User: The target is an Archease domain-containing protein from Planctomycetota.

Target sequence: MEEYFFLDNIATADVAIESRGDTLEELFSASATATFEVMADTREIQLEIKKVLHLENSEIDGLLFDWLAEIIYLKDSECMLFGKYVINVTKNRNYQLDAEIFGEEINQTRHDLRCDVKAITFHLFEVYKKNGKWISRFILDL

Starting binder sequence: MTYEDVVKRVLEEFPDLKAKLVEAKNGTILLRVKDEDEHIRLYELPSEEELEIFYEKVRENLRELREEFREEAEQ

Predicted complex (target, then binder):
């Protein structure tokens, strides 16, 4: 079951998030959903355009960071918002992520835009597994 | 103080932890700390001039984190 929570305030220009999943795929999806909920109501994002991406990292914390950094980058470079993620995480020698992400171009007339997310930060970034559940806490720079 | 001195101090003060420097893909140098339960925490290293203040913040954060997990494990 994927879950996320907005944590009470660390600074006026930051948002802290805790995300949870029973699998790595759920954790990554929850983290992405929470990130884009900062920017818009993700249920209003139409799933018209698909992007495909592949990431590798030797460590799961690095992979999660790279995942969030990449979707934030694509939001800016493609002028898109994303609302659905189909994710596969495998480990051979490294962790490998293959994802299909779905969304649409930003429409300032139709989308009720909230805050922009500038970046994922390493500040207090953490990942762990407890009682069979993956948990991450991270801070977005607005 | 150097970045390596930060790692050395963490290992001396918290001998049950693992700590190392890692470089992120964007070139950022990080202190990566891992406890015996595989709980991973990252810290972005500041300039060397700020490392004494940085270490004090890391020390406080690590103490809080260990207390948080100790309380959860006992429940």
């Amino acid at each position: 079951m994927e879950e996320y929570f907005f944590l009470d305030n660390i600074a006026t220009a930051d948002v802290a998030i805790e995300s949870r999943g029973d699998t790595l795929e759920e954790l990554f999806s929850a983290s992405a959903t929470a990130t884009f909920e900062v920017m818009a109501d993700t249920r209003e994002i139409q799933l018209e355009i698909k992007k495909v991406l592949h990431l590798e990292n030797s460590e799961i914390d690095g992979l999660l960071f790279d995942w969030l950094a990449e979707i934030i980058y694509l939001k800016d470079s493609e002028c898109m918002l994303f609302g659905k993620y189909v994710i596969n995480v495998t480990k051979n020698r490294n962790y490998q992520l293959d994802a299909e992400i779905f969304g649409e171009e930003i429409n300032q007339t139709r989308h009720d835009l909230r805050c922009d997310v500038k970046a994922i930060t390493f500040h207090l970034f953490e990942v762990y597994k407890k009682n069979g559940k993956w948990i991450s806490r991270f801070i977005l720079d607005l | 103080m150097t970045y390596e001195d930060v790692v050395k101090r963490v290992l001396e003060e918290f001998p049950d932890l693992k700590a190392k420097l890692v470089e992120a893909k964007n070139g950022t140098i990080l202190l990566r700390v891992k406890d015996e339960d595989e709980h991973i925490r990252l810290y972005e290293l500041p300039s060397e001039e700020e490392l004494e203040i940085f270490y004090e913040k890391v020390r406080e954060n690590l103490r809080e984190l260990r207390e948080e997990f100790r309380e959860e494990a006992e429940q």

All structures and binding effects discussed here are computed, not measured.

Can you tell me whether mutating the binder from E to R at both positions 44 and 68 damages the interface?

Advisor: Yes, predicted binding suffers. The mutations turn negative charges positive in the binder's third strand and second helix. Neither the starting binder nor this mutant has a reliable placement on the target, so contacts cannot explain the loss. The starting binder remains the parent sequence.

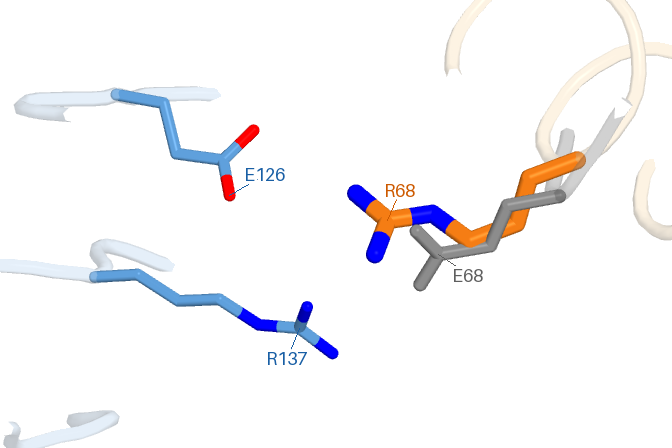
E to R at binder position 68 is shown with target E126 and R137, with the old side chain gray, the new one orange and target residues blue. Here and below, any dashes link polar atoms that lie close in one sampled model; the text counts only contacts that most of the models share.

User: What is the net effect on binding of L to I at position 42?

Advisor: Essentially none is predicted. The mutant does settle into a defined position, with I42, in the third strand, resting against target F122 and F125 and forming a backbone hydrogen bond with F125. These contacts bring no clear advantage, so the parent sequence keeps L42.

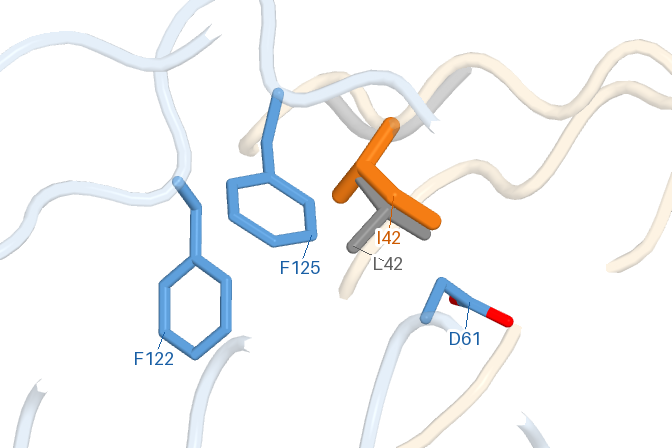
L to I at position 42 is shown with target D61, F122 and F125.

User: Does L to V at position 30 strengthen or weaken the complex?

Advisor: It strengthens the modelled complex. Where the parent's placement is uncertain, this mutant docks with V30, in the second strand, against target F122. Valine is compact, hydrophobic and well suited to strands, which may help it sit against that aromatic ring. This mutant becomes the parent sequence.

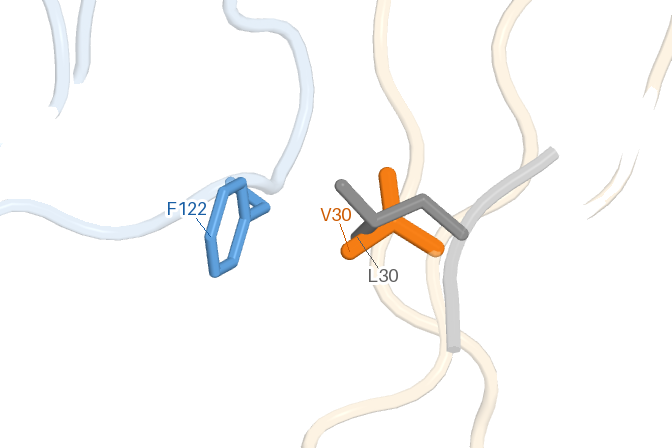
L to V at position 30 is shown with target F122.

User: Does E to D at position 72 damage the interface?

Advisor: No, binding is expected to hold about level. Either side chain reaches from the second helix to form a salt bridge with target K130, so the shorter acid appears to do the same job. The parent sequence keeps E72.

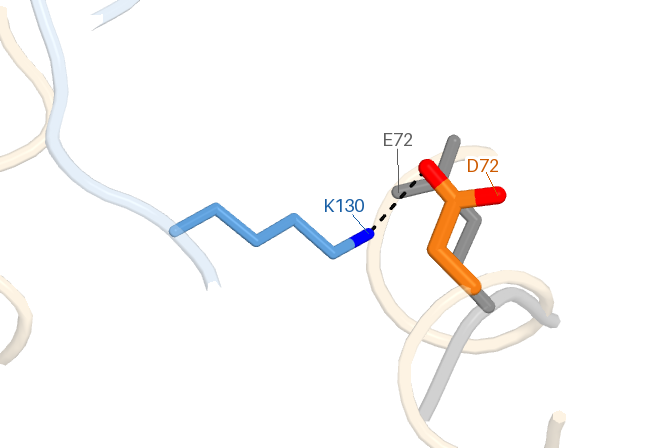
E to D at position 72 is shown with target K130.

User: What is the net effect of altering the parent sequence from R to A at position 32?

Advisor: A large predicted loss. Binder R32 lies against target E59 and forms salt bridges with both E59 and D61. Alanine has neither the charge nor the reach for this acidic patch, which probably explains why the mutant no longer docks reliably. R32 stays.

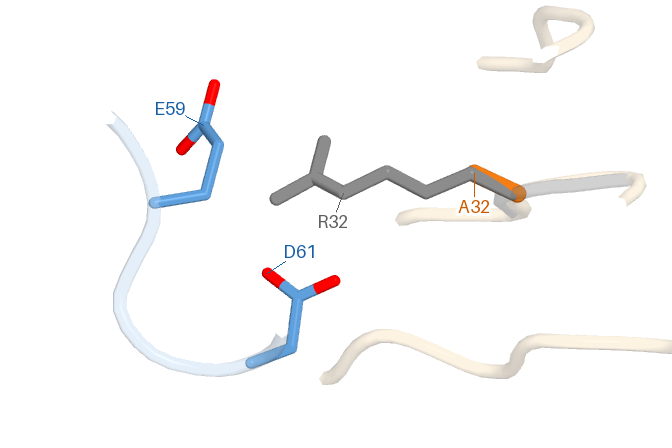
R to A at position 32 is overlaid on the parent's pose, with target E59 and D61.

User: Is the complex stronger or weaker with T to M at position 28?

Advisor: Neither, according to the prediction. Threonine and methionine both contact target F122. Elsewhere, binder E44 gains contact with target H123 and hydrogen bonds to the backbone of F122 and H123, but the additions yield no clear benefit. T28 stays.

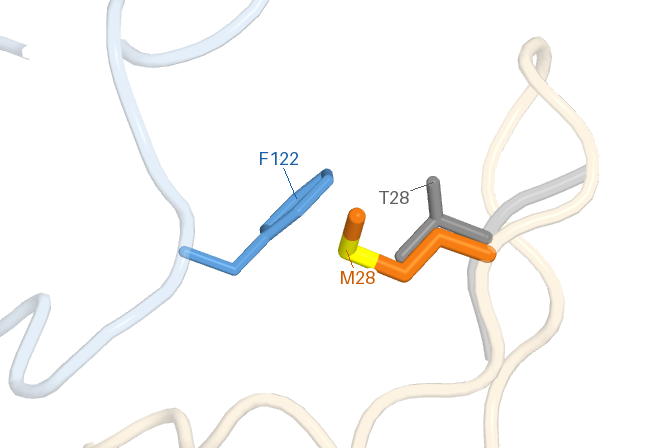
T to M at position 28 is shown with target F122.

User: Would I to L at position 29 harm the interface?

Advisor: No, it benefits predicted binding. Neither residue makes lasting contact with the target, so the contacts offer no explanation. Leucine might subtly adjust how the second strand sits within the binder. The mutation joins V30 in the parent sequence.

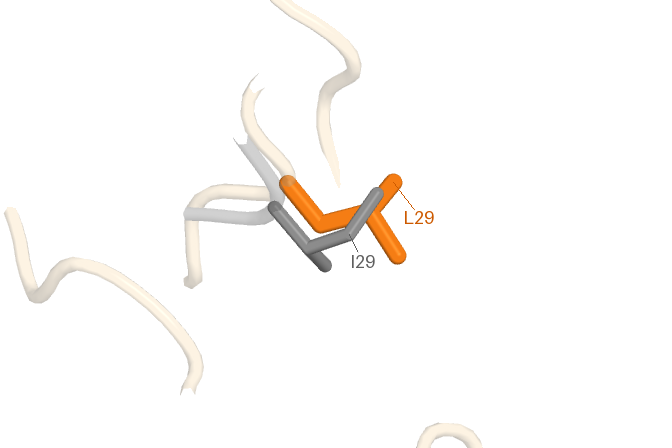
I to L at position 29 is shown, with no target residue close enough to draw.

User: What is the net effect of L to I at position 42 together with Y to F at position 43?

Advisor: A large loss in computed binding. In the parent, L42 nestles against target F122 and F125 and forms backbone hydrogen bonds with L124 and F125, while binder Y43 grazes target F122 and L124. The mutant has no dependable placement. Altered branching at 42 or the missing hydroxyl at 43 could disturb this strand pairing. Isoleucine alone is neutral in the starting binder, but that binder has no settled pose to lose, so neither mutation can be singled out. Both are dropped.

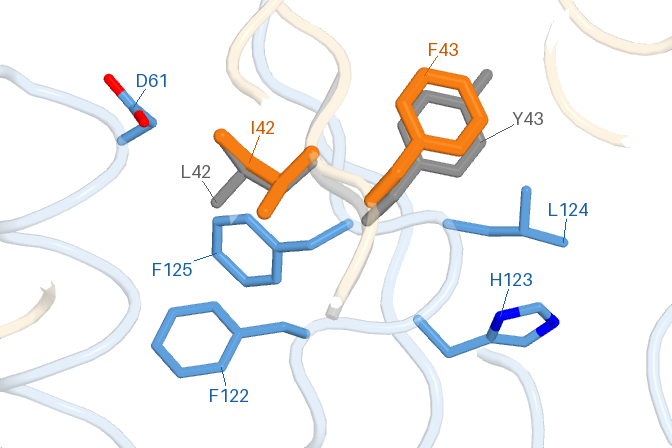
L to I at position 42 and Y to F at position 43 are shown with target D61 and F122 through F125.

User: Do V to L at position 30 and H to R at position 39 together strengthen or weaken the complex?

Advisor: They weaken it in the prediction. Binder L30 still touches target F122. Binder R39 keeps histidine's contact with target Y128 and replaces its hydrogen bond to E126 with a salt bridge, but brings positive charge near target R137. Repulsion may contribute, as may undoing the favorable valine. The parent sequence is unchanged.

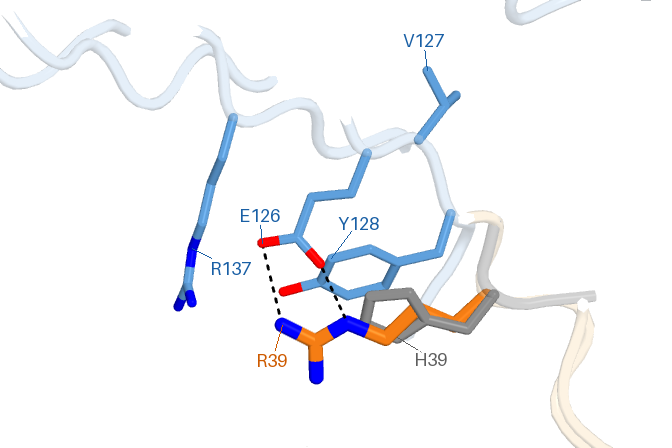
H to R at position 39 is shown with target E126, V127, Y128 and R137.

User: Is the interface damaged by R to F at position 32 plus E to L at position 38?

Advisor: Yes, predicted binding suffers badly, and the docking becomes uncertain. Phenylalanine cannot replace arginine's salt bridges to target E59 and D61, a plausible cause given the result with alanine. Binder E38 only brushes target V127 and Y128, though its replacement may also matter. Neither mutation is kept.

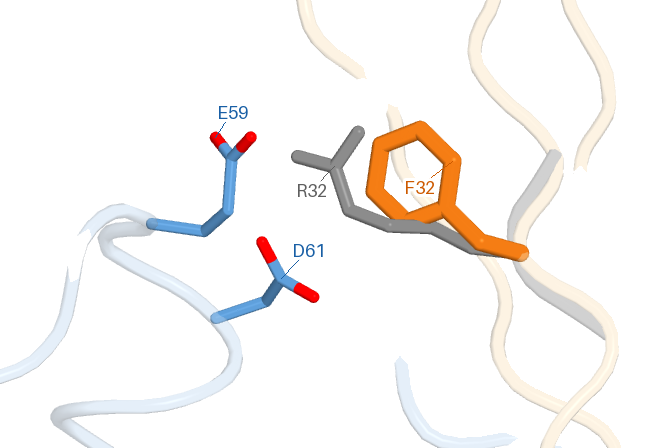
R to F at position 32 is overlaid on the parent's pose, with target E59 and D61.

User: With L29 now in the parent sequence, what is the net effect of E to D at position 72?

Advisor: Again, no net effect is predicted. Aspartate preserves the salt bridge to target K130 and also rests against that lysine. The length of the acid seems to matter little, and E72 stays.

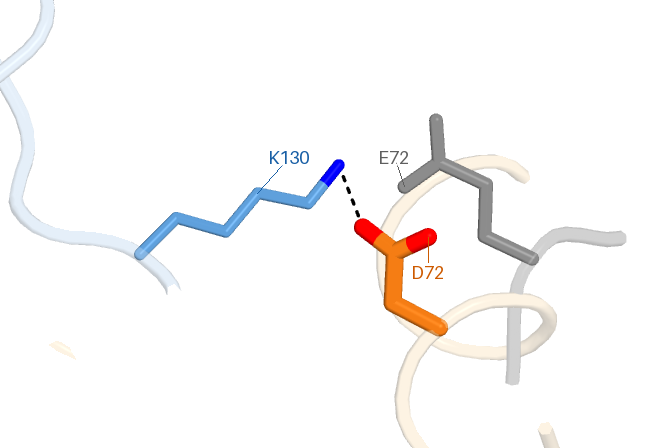
E to D at position 72 is shown beside target K130.

User: Does R to L at position 32, combined with E to N at position 72, strengthen or weaken the complex?

Advisor: It greatly weakens the modelled complex. Neutral residues replace the partners of target E59, D61 and K130, and no convincing pose remains. The two effects cannot be separated, but alanine, phenylalanine and leucine at 32 all accompany large losses, suggesting that hydrophobic groups cannot substitute for the charge. Both mutations are discarded.

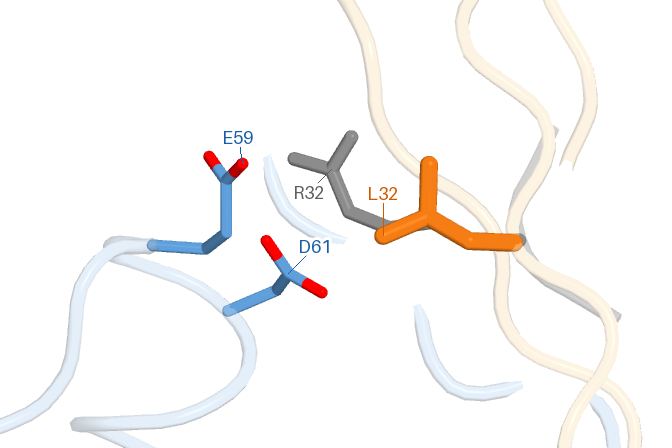
R to L at position 32 is overlaid on the parent's pose, with target E59 and D61.

User: Can you tell me whether I to L at position 40 damages the interface?

Advisor: Yes, binding is expected to fall sharply. Binder I40 sits against target D61 and shares a backbone hydrogen bond with V127, whereas the mutant lacks a settled placement. Leucine has the same backbone groups, so shape is the likely difference: isoleucine branches closer to the backbone and may better hold the strand in position. I40 stays.

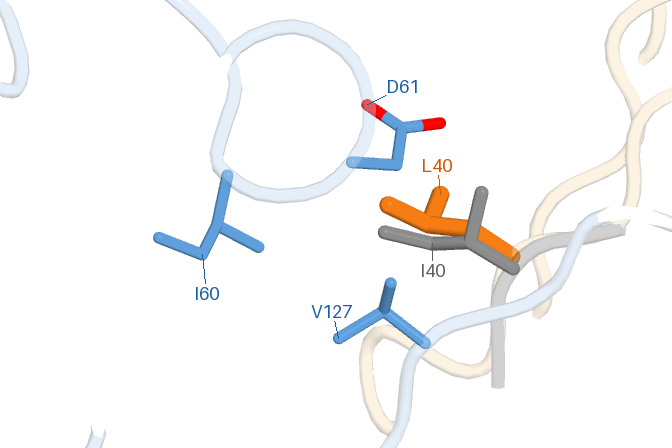
I to L at position 40 is shown with target I60, D61 and V127.

User: What is the net effect of L to A at position 45 with F to A at position 69?

Advisor: A net gain in predicted binding. Position 45 lies in a loop and 69 in the second helix, and neither consistently touches the target before or after. Trimming these bulky side chains may act indirectly, but the contacts do not show how, or which mutation matters. Both enter the parent sequence.

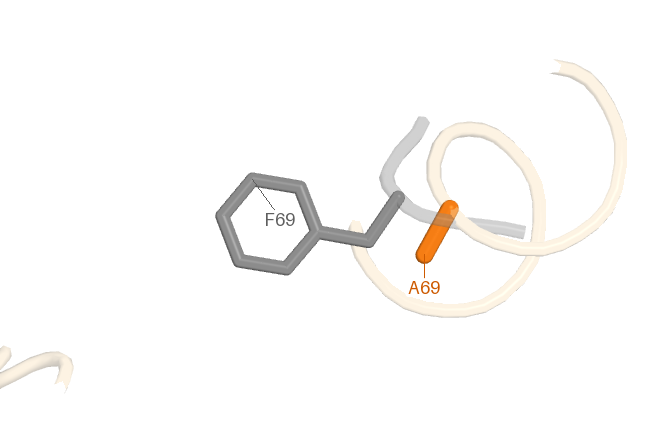
F to A at position 69 is shown, with no target residue close enough to draw.

User: Does E to F at position 38 strengthen or weaken the complex?

Advisor: It weakens the predicted complex severely, leaving no reliable pose. The faint contacts of binder E38 with target V127 and Y128 do not explain so large a loss. Both leucine and phenylalanine here occur in much poorer mutants, so this third-strand position may prefer a polar or acidic residue. E38 stays.

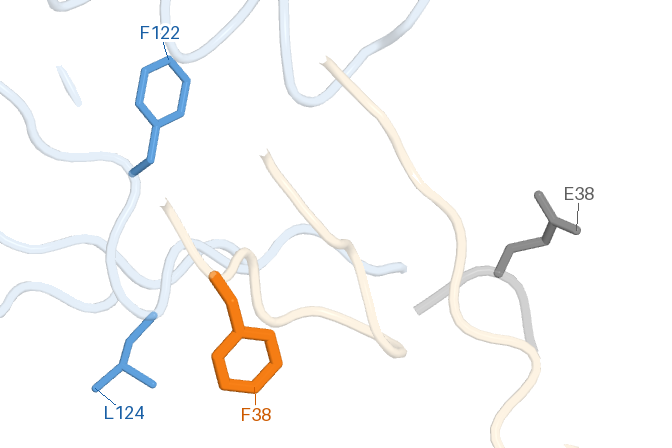
E to F at position 38 is overlaid on the parent's pose, with target F122 and L124.

User: Would K to V at position 34 damage the interface?

Advisor: No, computed binding improves. Neither residue has persistent target contact, and binder E72 actually loses its salt bridge to target K130, so the contacts leave the gain unexplained. Valine may stabilize the second strand. The mutation is carried forward.

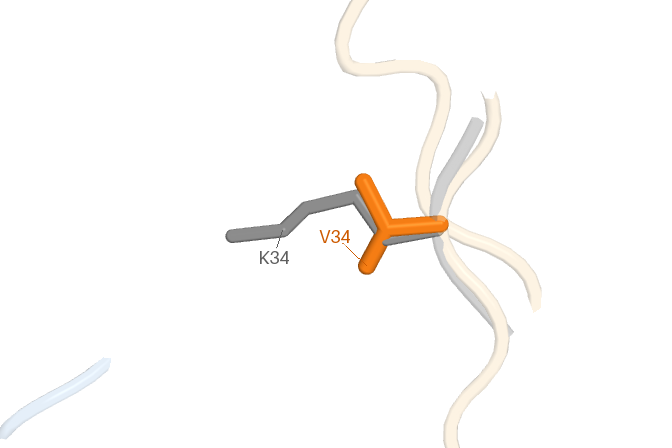
K to V at position 34 is shown, with no target residue close enough to draw.

User: Which design is best overall?

Advisor: The predictions favor this sequence: MTYEDVVKRVLEEFPDLKAKLVEAKNGTLVLRVVDEDEHIRLYEAPSEEELEIFYEKVRENLRELREEAREEAEQ

It carries I to L at position 29, L to V at 30, K to V at 34, L to A at 45 and F to A at 69. Its predicted binding is far better than the starting binder's, and its interface is modelled with confidence.

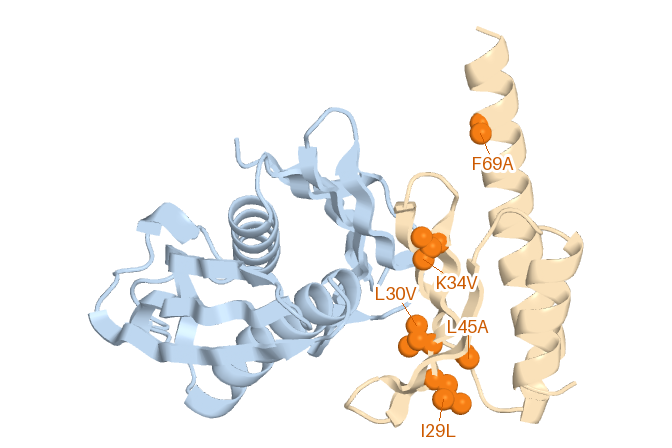
The final complex is shown with the target pale blue, the binder pale orange and side chains that differ from the start as orange spheres.

User: What does this target want from a binder?

Advisor: The predictions favor a binder strand that pairs with the backbone of target L124, F125 and V127 through I40 and L42. Alongside, binder H39 engages target E126 and Y128, and binder Y43 rests on target L124. Target F122 is surrounded by binder A24, T28, V30 and L42, with compact valine preferred over leucine at 30 and methionine tolerated at 28. Positive side chains meet the target's acids: R32 pairs with E59 and D61, and K25, untested by mutation, pairs with D66.

The predictions argue against removing the charge at 32, putting leucine at 40 or making 38 hydrophobic. Arginine at 39 and the I42 and F43 combination also look unfavorable, though that evidence comes from double mutants. The salt bridge to target K130 appears dispensable, while binder L29, V34 and the alanine pair at 45 and 69 are favored without steadily touching the target.